# A nanobody interface with a DUF2007 domain

The starting design is a 120-residue nanobody (VHH) modelled against a DUF2007 domain-containing protein from Alphaproteobacteria. All structures here are predictions, and the changes in binding are computed from them rather than measured.

Target sequence: MIAIIKTNNPVTMSFARSVLQDSDIGFFMADVNASILEGSVGAILIRLMIIDEDEADARKALIAAGLEKELEPPSK

Starting design: QVQLQESGGGLVQAGGSLRLSCAASGSTSGLRRMGWYRQAPGKQRELVAHSGVSVPPRYADSVKGRFTISRDNAKNTVYLQMNSLKPEDTAVYYCNARVMIGEGYFEDYWGQGTQVTVSS

A model of the two together, with the target as the first chain:
């Protein structure tokens, strides 16, 4: 599992999730509860997680959807 | 559960052609993406091509222009036409099917693999 996007922006997260779903890419959100407890004061971002094998497909789909600036650095 | 049956592998001379087939059976109601991966000995498994129901085909750069993926959705079958084969294409080719089971949740199924050997 890798984090493809880390954000506390709910609009960005919702859009990224829809892009991955439409591309038949599985995803999982991590750190949701920790982000809530920190009160959004820039402490902990929610991680959008995918399996390692999907990284290339996910990056292509998210870039094509205009989310390139939101992407985490490539894991390799 | 989804079962995948590959066929069409074998030995071919460089410059030749092969056509792989893979039929999915079983619980296929959520079937979305189908595709082909390959693995040469001592190397990581790599994408060759995949195609979704509403997602256009994607190809590895190394096979673009030589390989064509196609689907017969009525038969839940995917094909890989491999032209202008090179020794570097020698690998076990695996069929993959991805089934949607929920929002963000997909299950991947894999065939047993079929050997493709390209002699120089």
């Amino acid at each position: 599992m890798i984090a493809i996007i880390k954000t506390n922006n709910p609009v960005t997260m919702s859009f990224a999730r829809s892009v991955l779903q439409d591309s038949d890419i599985g995803f999982f959100m991590a750190d949701v509860n920790a982000s809530i407890l920190e009160g959004s004061v820039g402490a902990i971002l929610i991680r959008l997680m995918i399996i390692d094998e999907d990284e290339a497909d996910a990056r292509k789909a998210l870039i094509a959807a205009g989310l390139e600036k939101e992407l985490e650095p490539p894991s390799k | 559960q989804v079962q995948l049956q590959e066929s069409g592998g074998g030995l071919v001379q460089a410059g030749g052609s092969l056509r792989l087939s893979c039929a999915a059976s079983g619980s296929t109601s959520g079937l979305r993406r189908m595709g082909w991966y390959r693995q040469a000995p001592g190397k990581q498994r790599e994408l060759v091509a995949h195609s979704g129901v509403s997602v256009p085909p994607r190809y590895a750069d190394s096979v673009k222009g030589r390989f064509t993926i196609s689907r017969d959705n009525a038969k839940n079958t995917v094909y890989l036409q491999m032209n202008s084969l090179k020794p570097e294409d020698t690998a076990v080719y695996y069929c993959n099917a991805r089934v949607m089971i929920g929002e963000g949740y997909f299950e991947d199924y894999w065939g047993q693999g079929t050997q493709v050997t390209v002699s120089s």

Numbering is sequential along each chain and follows no antibody scheme. The nanobody sits on an acidic surface formed by helices and a loop. In its CDR1, R32 forms a salt bridge with target D24, and R33 forms one with target D57. In CDR2, H50 and R58 also engage target D57, while V55 rests against target S23.

In CDR3, R98 reaches target D24 and D54, and E103 pairs with target R17. Binder G104 hydrogen-bonds to target Q21 and F27, and binder F106 lies across target Q21, D24, I25 and G26. Each mutant is made from, and compared with, the working design, meaning the best one so far.

## The CDR3 loop and the arginines around it

The first mutant carries Y105I, at a CDR3 position where tyrosine has no steady contact with the target. Predicted affinity improves over the starting design. Isoleucine makes no steady contact either, so the contacts do not explain the gain. A β-branched residue between binder G104 and F106 may influence the shape of the loop. Y105I enters the working design.

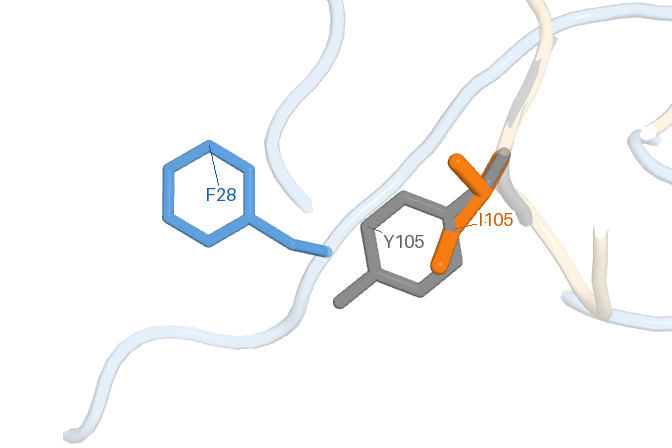
Y105I beside target F28, with the old side chain in gray, the new one in orange and the target in blue. Each close-up shows one of several predicted models, with close polar atoms joined by dashes; the description keeps to bonds found in a majority of the models.

R33V and F106H together replace the arginine paired with target D57 and the ring that covers target Q21 and D24 to G26. In the model, the pair strongly disfavors binding. The mutant has no reliable placement on the target and is dropped. It gives up a charge and a hydrophobic ring at once, so this result cannot divide the blame.

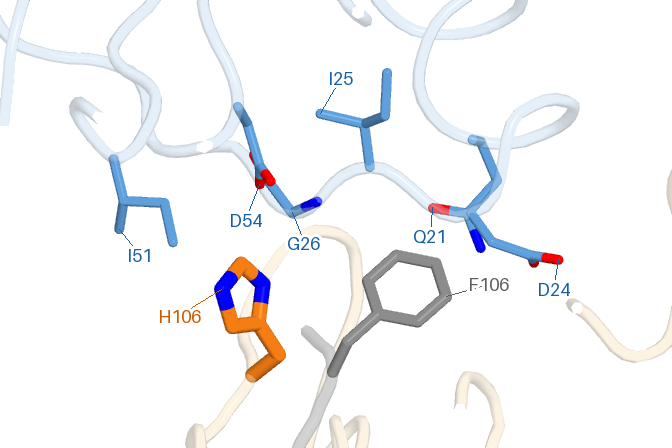
F106H with target Q21, D24, I25, G26, I51 and D54.

The next mutant combines S54P, at a CDR2 serine that only grazes target D22, with R98K, at the arginine that bonds to the target's D24 backbone and pairs with its D54. Predicted binding is much weaker, and no convincing complex emerges. Lysine keeps the charge but may be unable to serve both partners as a guanidinium group does, and proline may distort CDR2. Neither substitution is tested alone or kept.

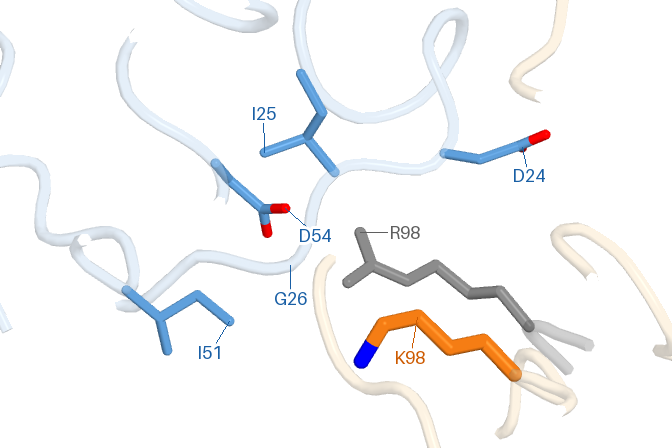
R98K with target D24, I25, G26, I51 and D54.

R32D changes the arginine paired with target D24, and G104S adds a side chain to the glycine whose backbone bonds to target Q21 and F27. Computed affinity falls far below that of the working design, and the binding mode becomes uncertain. An aspartate facing target D24 would plausibly be repelled, though serine could also disturb the close approach of the two backbones.

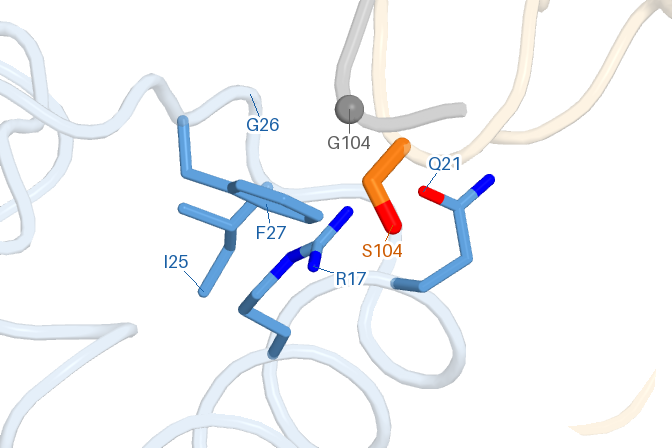
G104S laid onto the earlier design's pose, with target R17, Q21, I25, G26 and F27.

## CDR2 and the helix carrying target D57

R58L puts leucine in place of a CDR2 arginine that lies against target D57 and forms a salt bridge with it. The substitution is predicted to disfavor binding. Leucine settles against target K60 instead. Elsewhere, binder R45 gains a salt bridge with target E53, while binder F106 loses its contact with target Q21. The new contacts apparently do not repay the lost ones, and R58 stays.

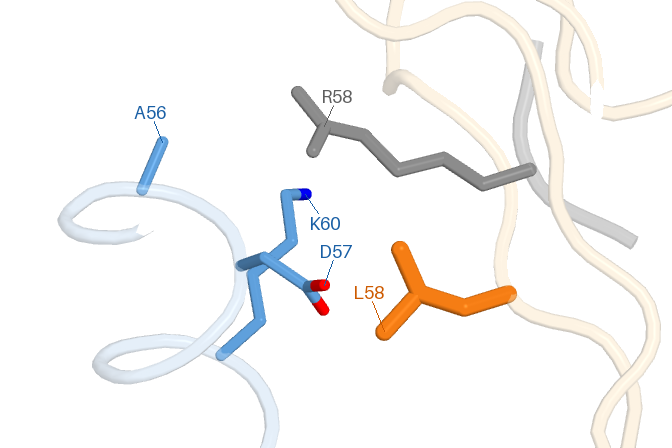
R58L with target A56, D57 and K60.

## CDR3 along the target loop from D24 to F27

F106S swaps the ring lying over target Q21, D24, I25 and G26 for a small polar group. Modelled binding is weaker. Serine only brushes target G26, although binder R98 and M100 now rest on target D24 and binder R32 bonds to the backbone of target D22. These neighbors may partly compensate for the missing ring, but the mutant is set aside.

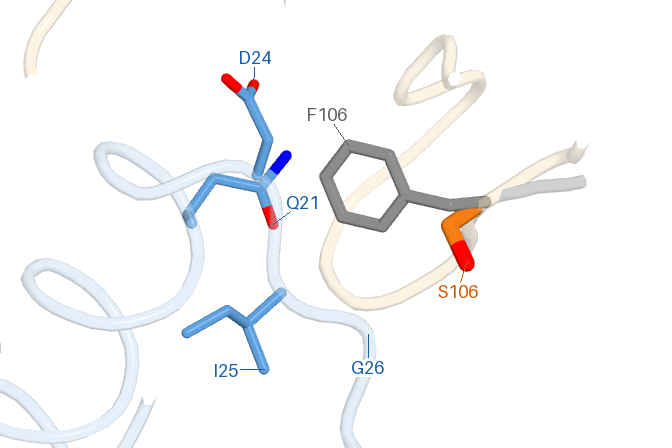
F106S with target Q21, D24, I25 and G26.

I101L moves the branch point of a CDR3 side chain that has no lasting contact with the target. Predicted affinity rises above that of the working design. Leucine also finds no steady partner, so any explanation, such as a more comfortable loop conformation, is conjecture. The working design now carries Y105I and I101L.

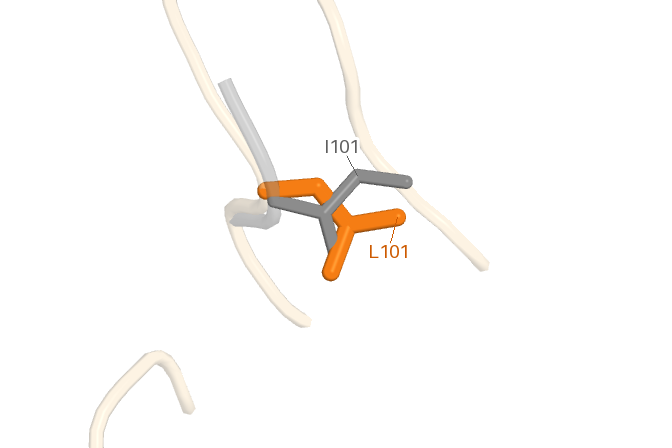
I101L, with no target residue near enough to be drawn.

F106Y adds a hydroxyl to the ring that covers target Q21 and D24 to G26. In this working design, it strongly disfavors computed binding. Of those contacts, tyrosine keeps only target G26, while binder E103 comes to rest on target F27. A hydroxyl is costly to bury without a hydrogen-bond partner, and here it seems to displace the ring. Phenylalanine stays.

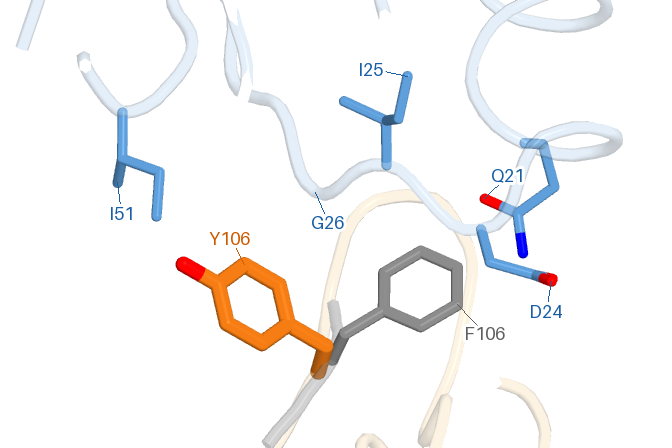
F106Y with target Q21, D24, I25, G26 and I51.

F106L offers the same stretch of target an aliphatic side chain in place of the aromatic one. Binding is predicted to be much weaker. Leucine still touches target D24, I25 and G26 but misses Q21, and binder E103 again meets target F27. Hydrophobicity alone appears insufficient, perhaps because a flat ring fits better against the loop backbone. The contacts do not explain why leucine costs more than serine did.

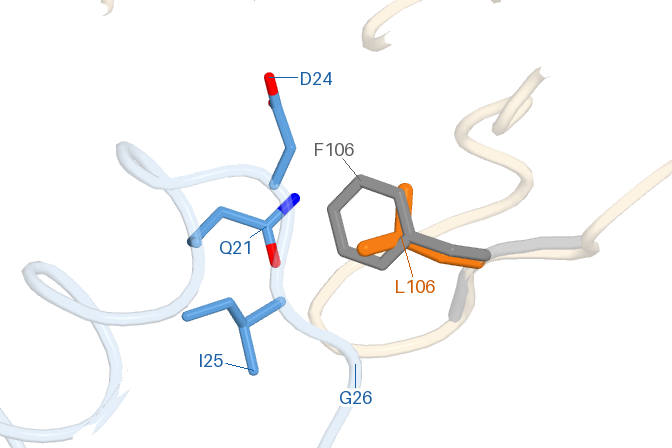
F106L with target Q21, D24, I25 and G26.

G104N places an amide side chain on the residue whose backbone bonds to target Q21 and F27. Modelled affinity drops far below that of the working design, and the mutant cannot be placed with confidence. This time the loss belongs to position 104 alone. Glycine probably allows a close approach or a loop geometry that a side chain disturbs.

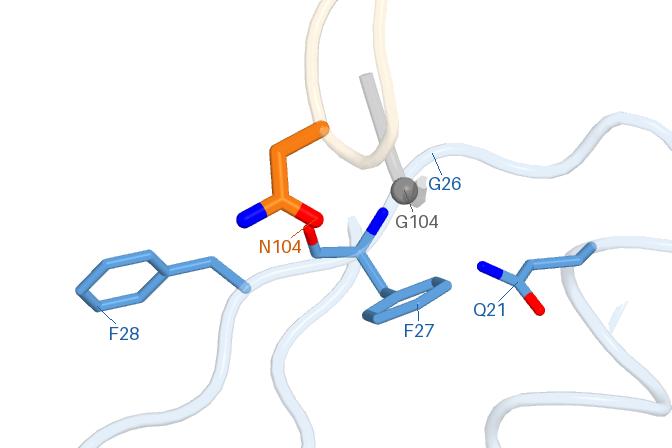
G104N with target Q21, G26, F27 and F28.

## CDR1 and CDR3 around target D24

R32Q removes the charge paired with target D24, and F106D puts a carboxylate where the ring lies over that same aspartate and its neighbors. Together they are predicted to disfavor binding heavily, and no dependable pose is found. Losing a positive charge while adding a negative one likely suits this acidic patch poorly, though the separate effects are unknown.

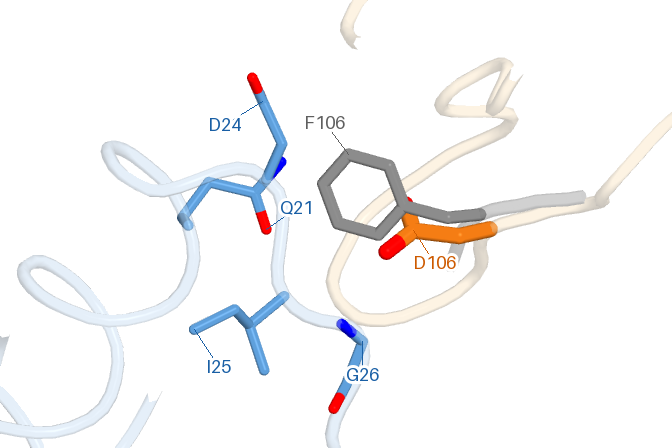
F106D laid onto the earlier design's pose, with target Q21, D24, I25 and G26.

F106H now appears by itself, replacing the phenyl ring over target Q21 and D24 to G26 with an imidazole. Computed binding is much weaker. Histidine holds on to target G26 only, while binder M100 moves against target D24 and binder E103 against target F27. The smaller, more polar ring seems unable to cover the loop, which may also have contributed to the earlier result with R33V.

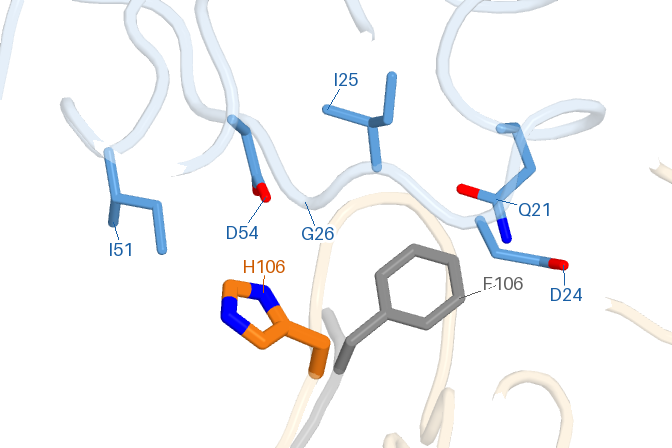
F106H with target Q21, D24, I25, G26, I51 and D54.

R33Y is paired with G104K. In the current working design, R33 only skims target D24, D54 and D57, while G104 keeps its backbone bonds to target Q21 and F27. Predicted affinity is greatly diminished, and the model settles on no clear complex. A long lysine could be disruptive where asparagine already was, but the tyrosine may contribute too.

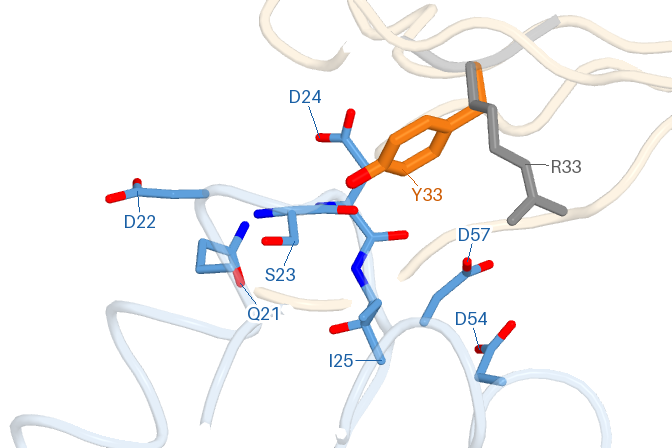
R33Y laid onto the earlier design's pose, with target Q21 to I25, D54 and D57.

R32H and F106N replace the arginine paired with target D24 and the ring spanning target Q21 and D24 to G26. The combination strongly disfavors modelled binding and leaves no trustworthy pose to inspect. Histidine is shorter than arginine and mostly neutral, and asparagine offers little nonpolar surface, so either could loosen the hold on this loop. The working design is unchanged.

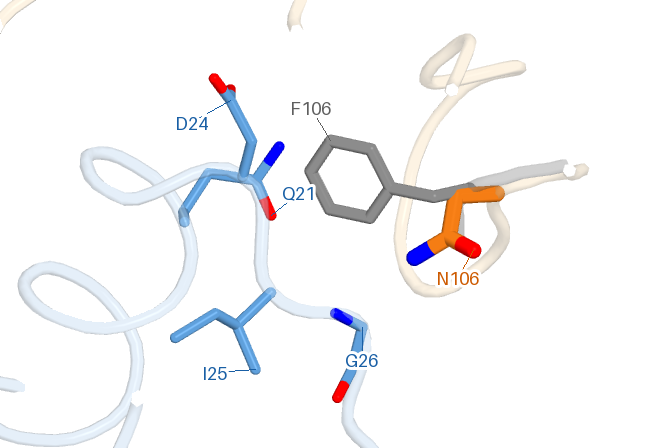
F106N laid onto the earlier design's pose, with target Q21, D24, I25 and G26.

M100R and F106Y both fall in CDR3, where the methionine makes glancing contact with target Q21 and the phenylalanine covers target Q21 and D24 to G26. Predicted binding is stronger. R100 forms a salt bridge with target D24, lies against target Q21 and bonds to its backbone. Y106 covers target D24, I25 and G26, and hydrogen-bonds to D24 and to the Q21 backbone. Binder R33 gains contacts with target S23 and D24, and binder Y37 with target E53, while binder R58 loses its packing against target D57.

Since F106Y alone is predicted to be very harmful, its effect appears to depend on its neighbor. Arginine may organize the site so that the hydroxyl finds partners and the ring stays seated. M100R is never tested alone, however, so tyrosine may be helpful or merely tolerated. Both substitutions join the working design.

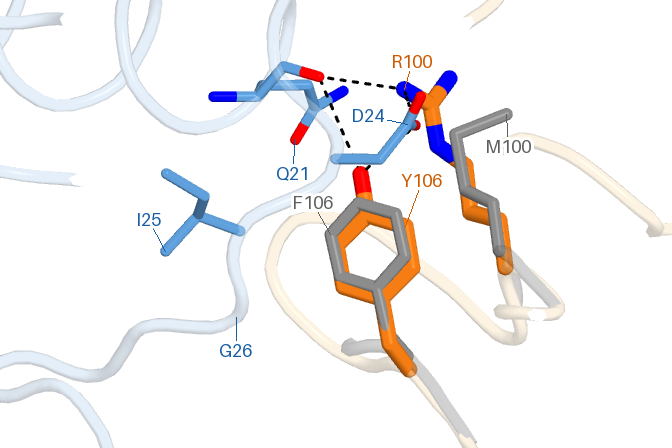
M100R and F106Y with target Q21, D24, I25 and G26.

G104P puts a rigid ring at the glycine that bonds through its backbone to target Q21 and F27. Computed affinity is diminished relative to the working design. Proline leans on target F27, but both backbone bonds disappear. Binder R100 also loses its hold on target Q21, and binder E103 its salt bridge with target R17. Proline has no amide hydrogen to donate and probably reshapes the turn, so glycine stays.

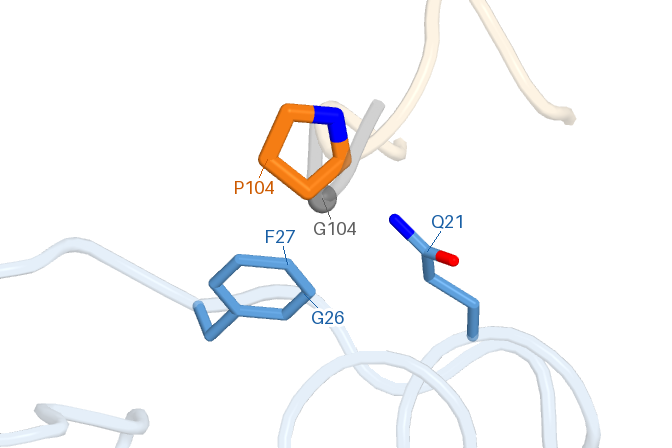
G104P with target Q21, G26 and F27.

R33Y alone replaces an arginine that now bonds to the backbone of target S23, rests on target D24 and pairs with target D57. The substitution is predicted to disfavor binding strongly, and the mutant has no reliable pose. Tyrosine is bulky and uncharged, and presumably cannot link the target's loop and helix as the flexible, positive arginine does. R33 is retained.

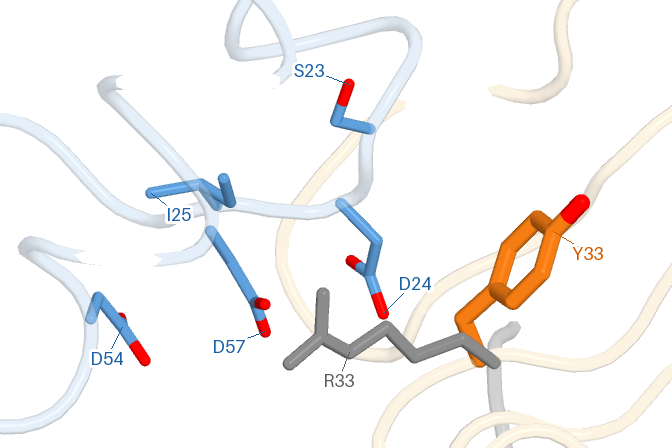
R33Y with target S23, D24, I25, D54 and D57.

## The whole interface

The best design overall carries M100R, I101L, Y105I and F106Y. It is predicted to bind far better than the starting design, and its interface is modelled with confidence.

Final design: QVQLQESGGGLVQAGGSLRLSCAASGSTSGLRRMGWYRQAPGKQRELVAHSGVSVPPRYADSVKGRFTISRDNAKNTVYLQMNSLKPEDTAVYYCNARVRLGEGIYEDYWGQGTQVTVSS

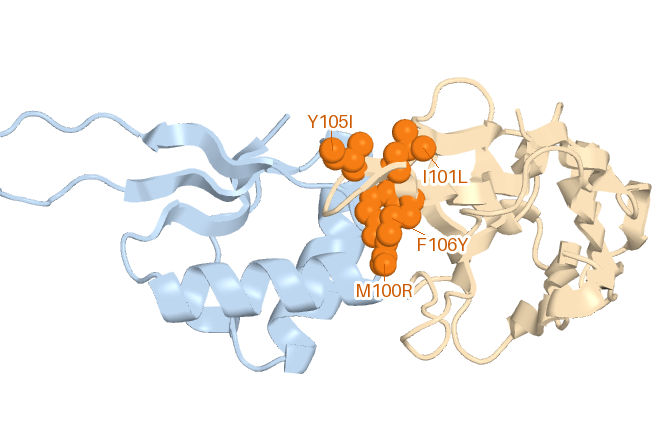
The final complex, with the target in pale blue, the binder in pale orange and the side chains that differ from the start as orange spheres.

The predictions favor a binder that meets this acidic surface with arginines. Binder R32 and R100 pair with target D24, binder R98 with target D54, and binder R33 and R58 with target D57. Single substitutions support keeping R33 and R58, whereas the case for R32, R98 and R100 rests on contacts and double mutants. Around this center, binder R45 pairs with target E53, and binder D61 and E103 meet the target's basic K60 and R17, respectively.

In CDR3, the predictions favor glycine at 104, for backbone bonding to target Q21 and F27, and a six-membered aromatic ring at 106 over target D24 to G26. That ring can be phenylalanine, or tyrosine when R100 accompanies it. Leucine at 101 and isoleucine at 105 are preferred although neither has a steady target contact. The changes to avoid are removing the central arginines, placing acidic groups near target D24, adding a side chain at 104, and giving 106 a small polar residue, histidine, leucine, or tyrosine without R100.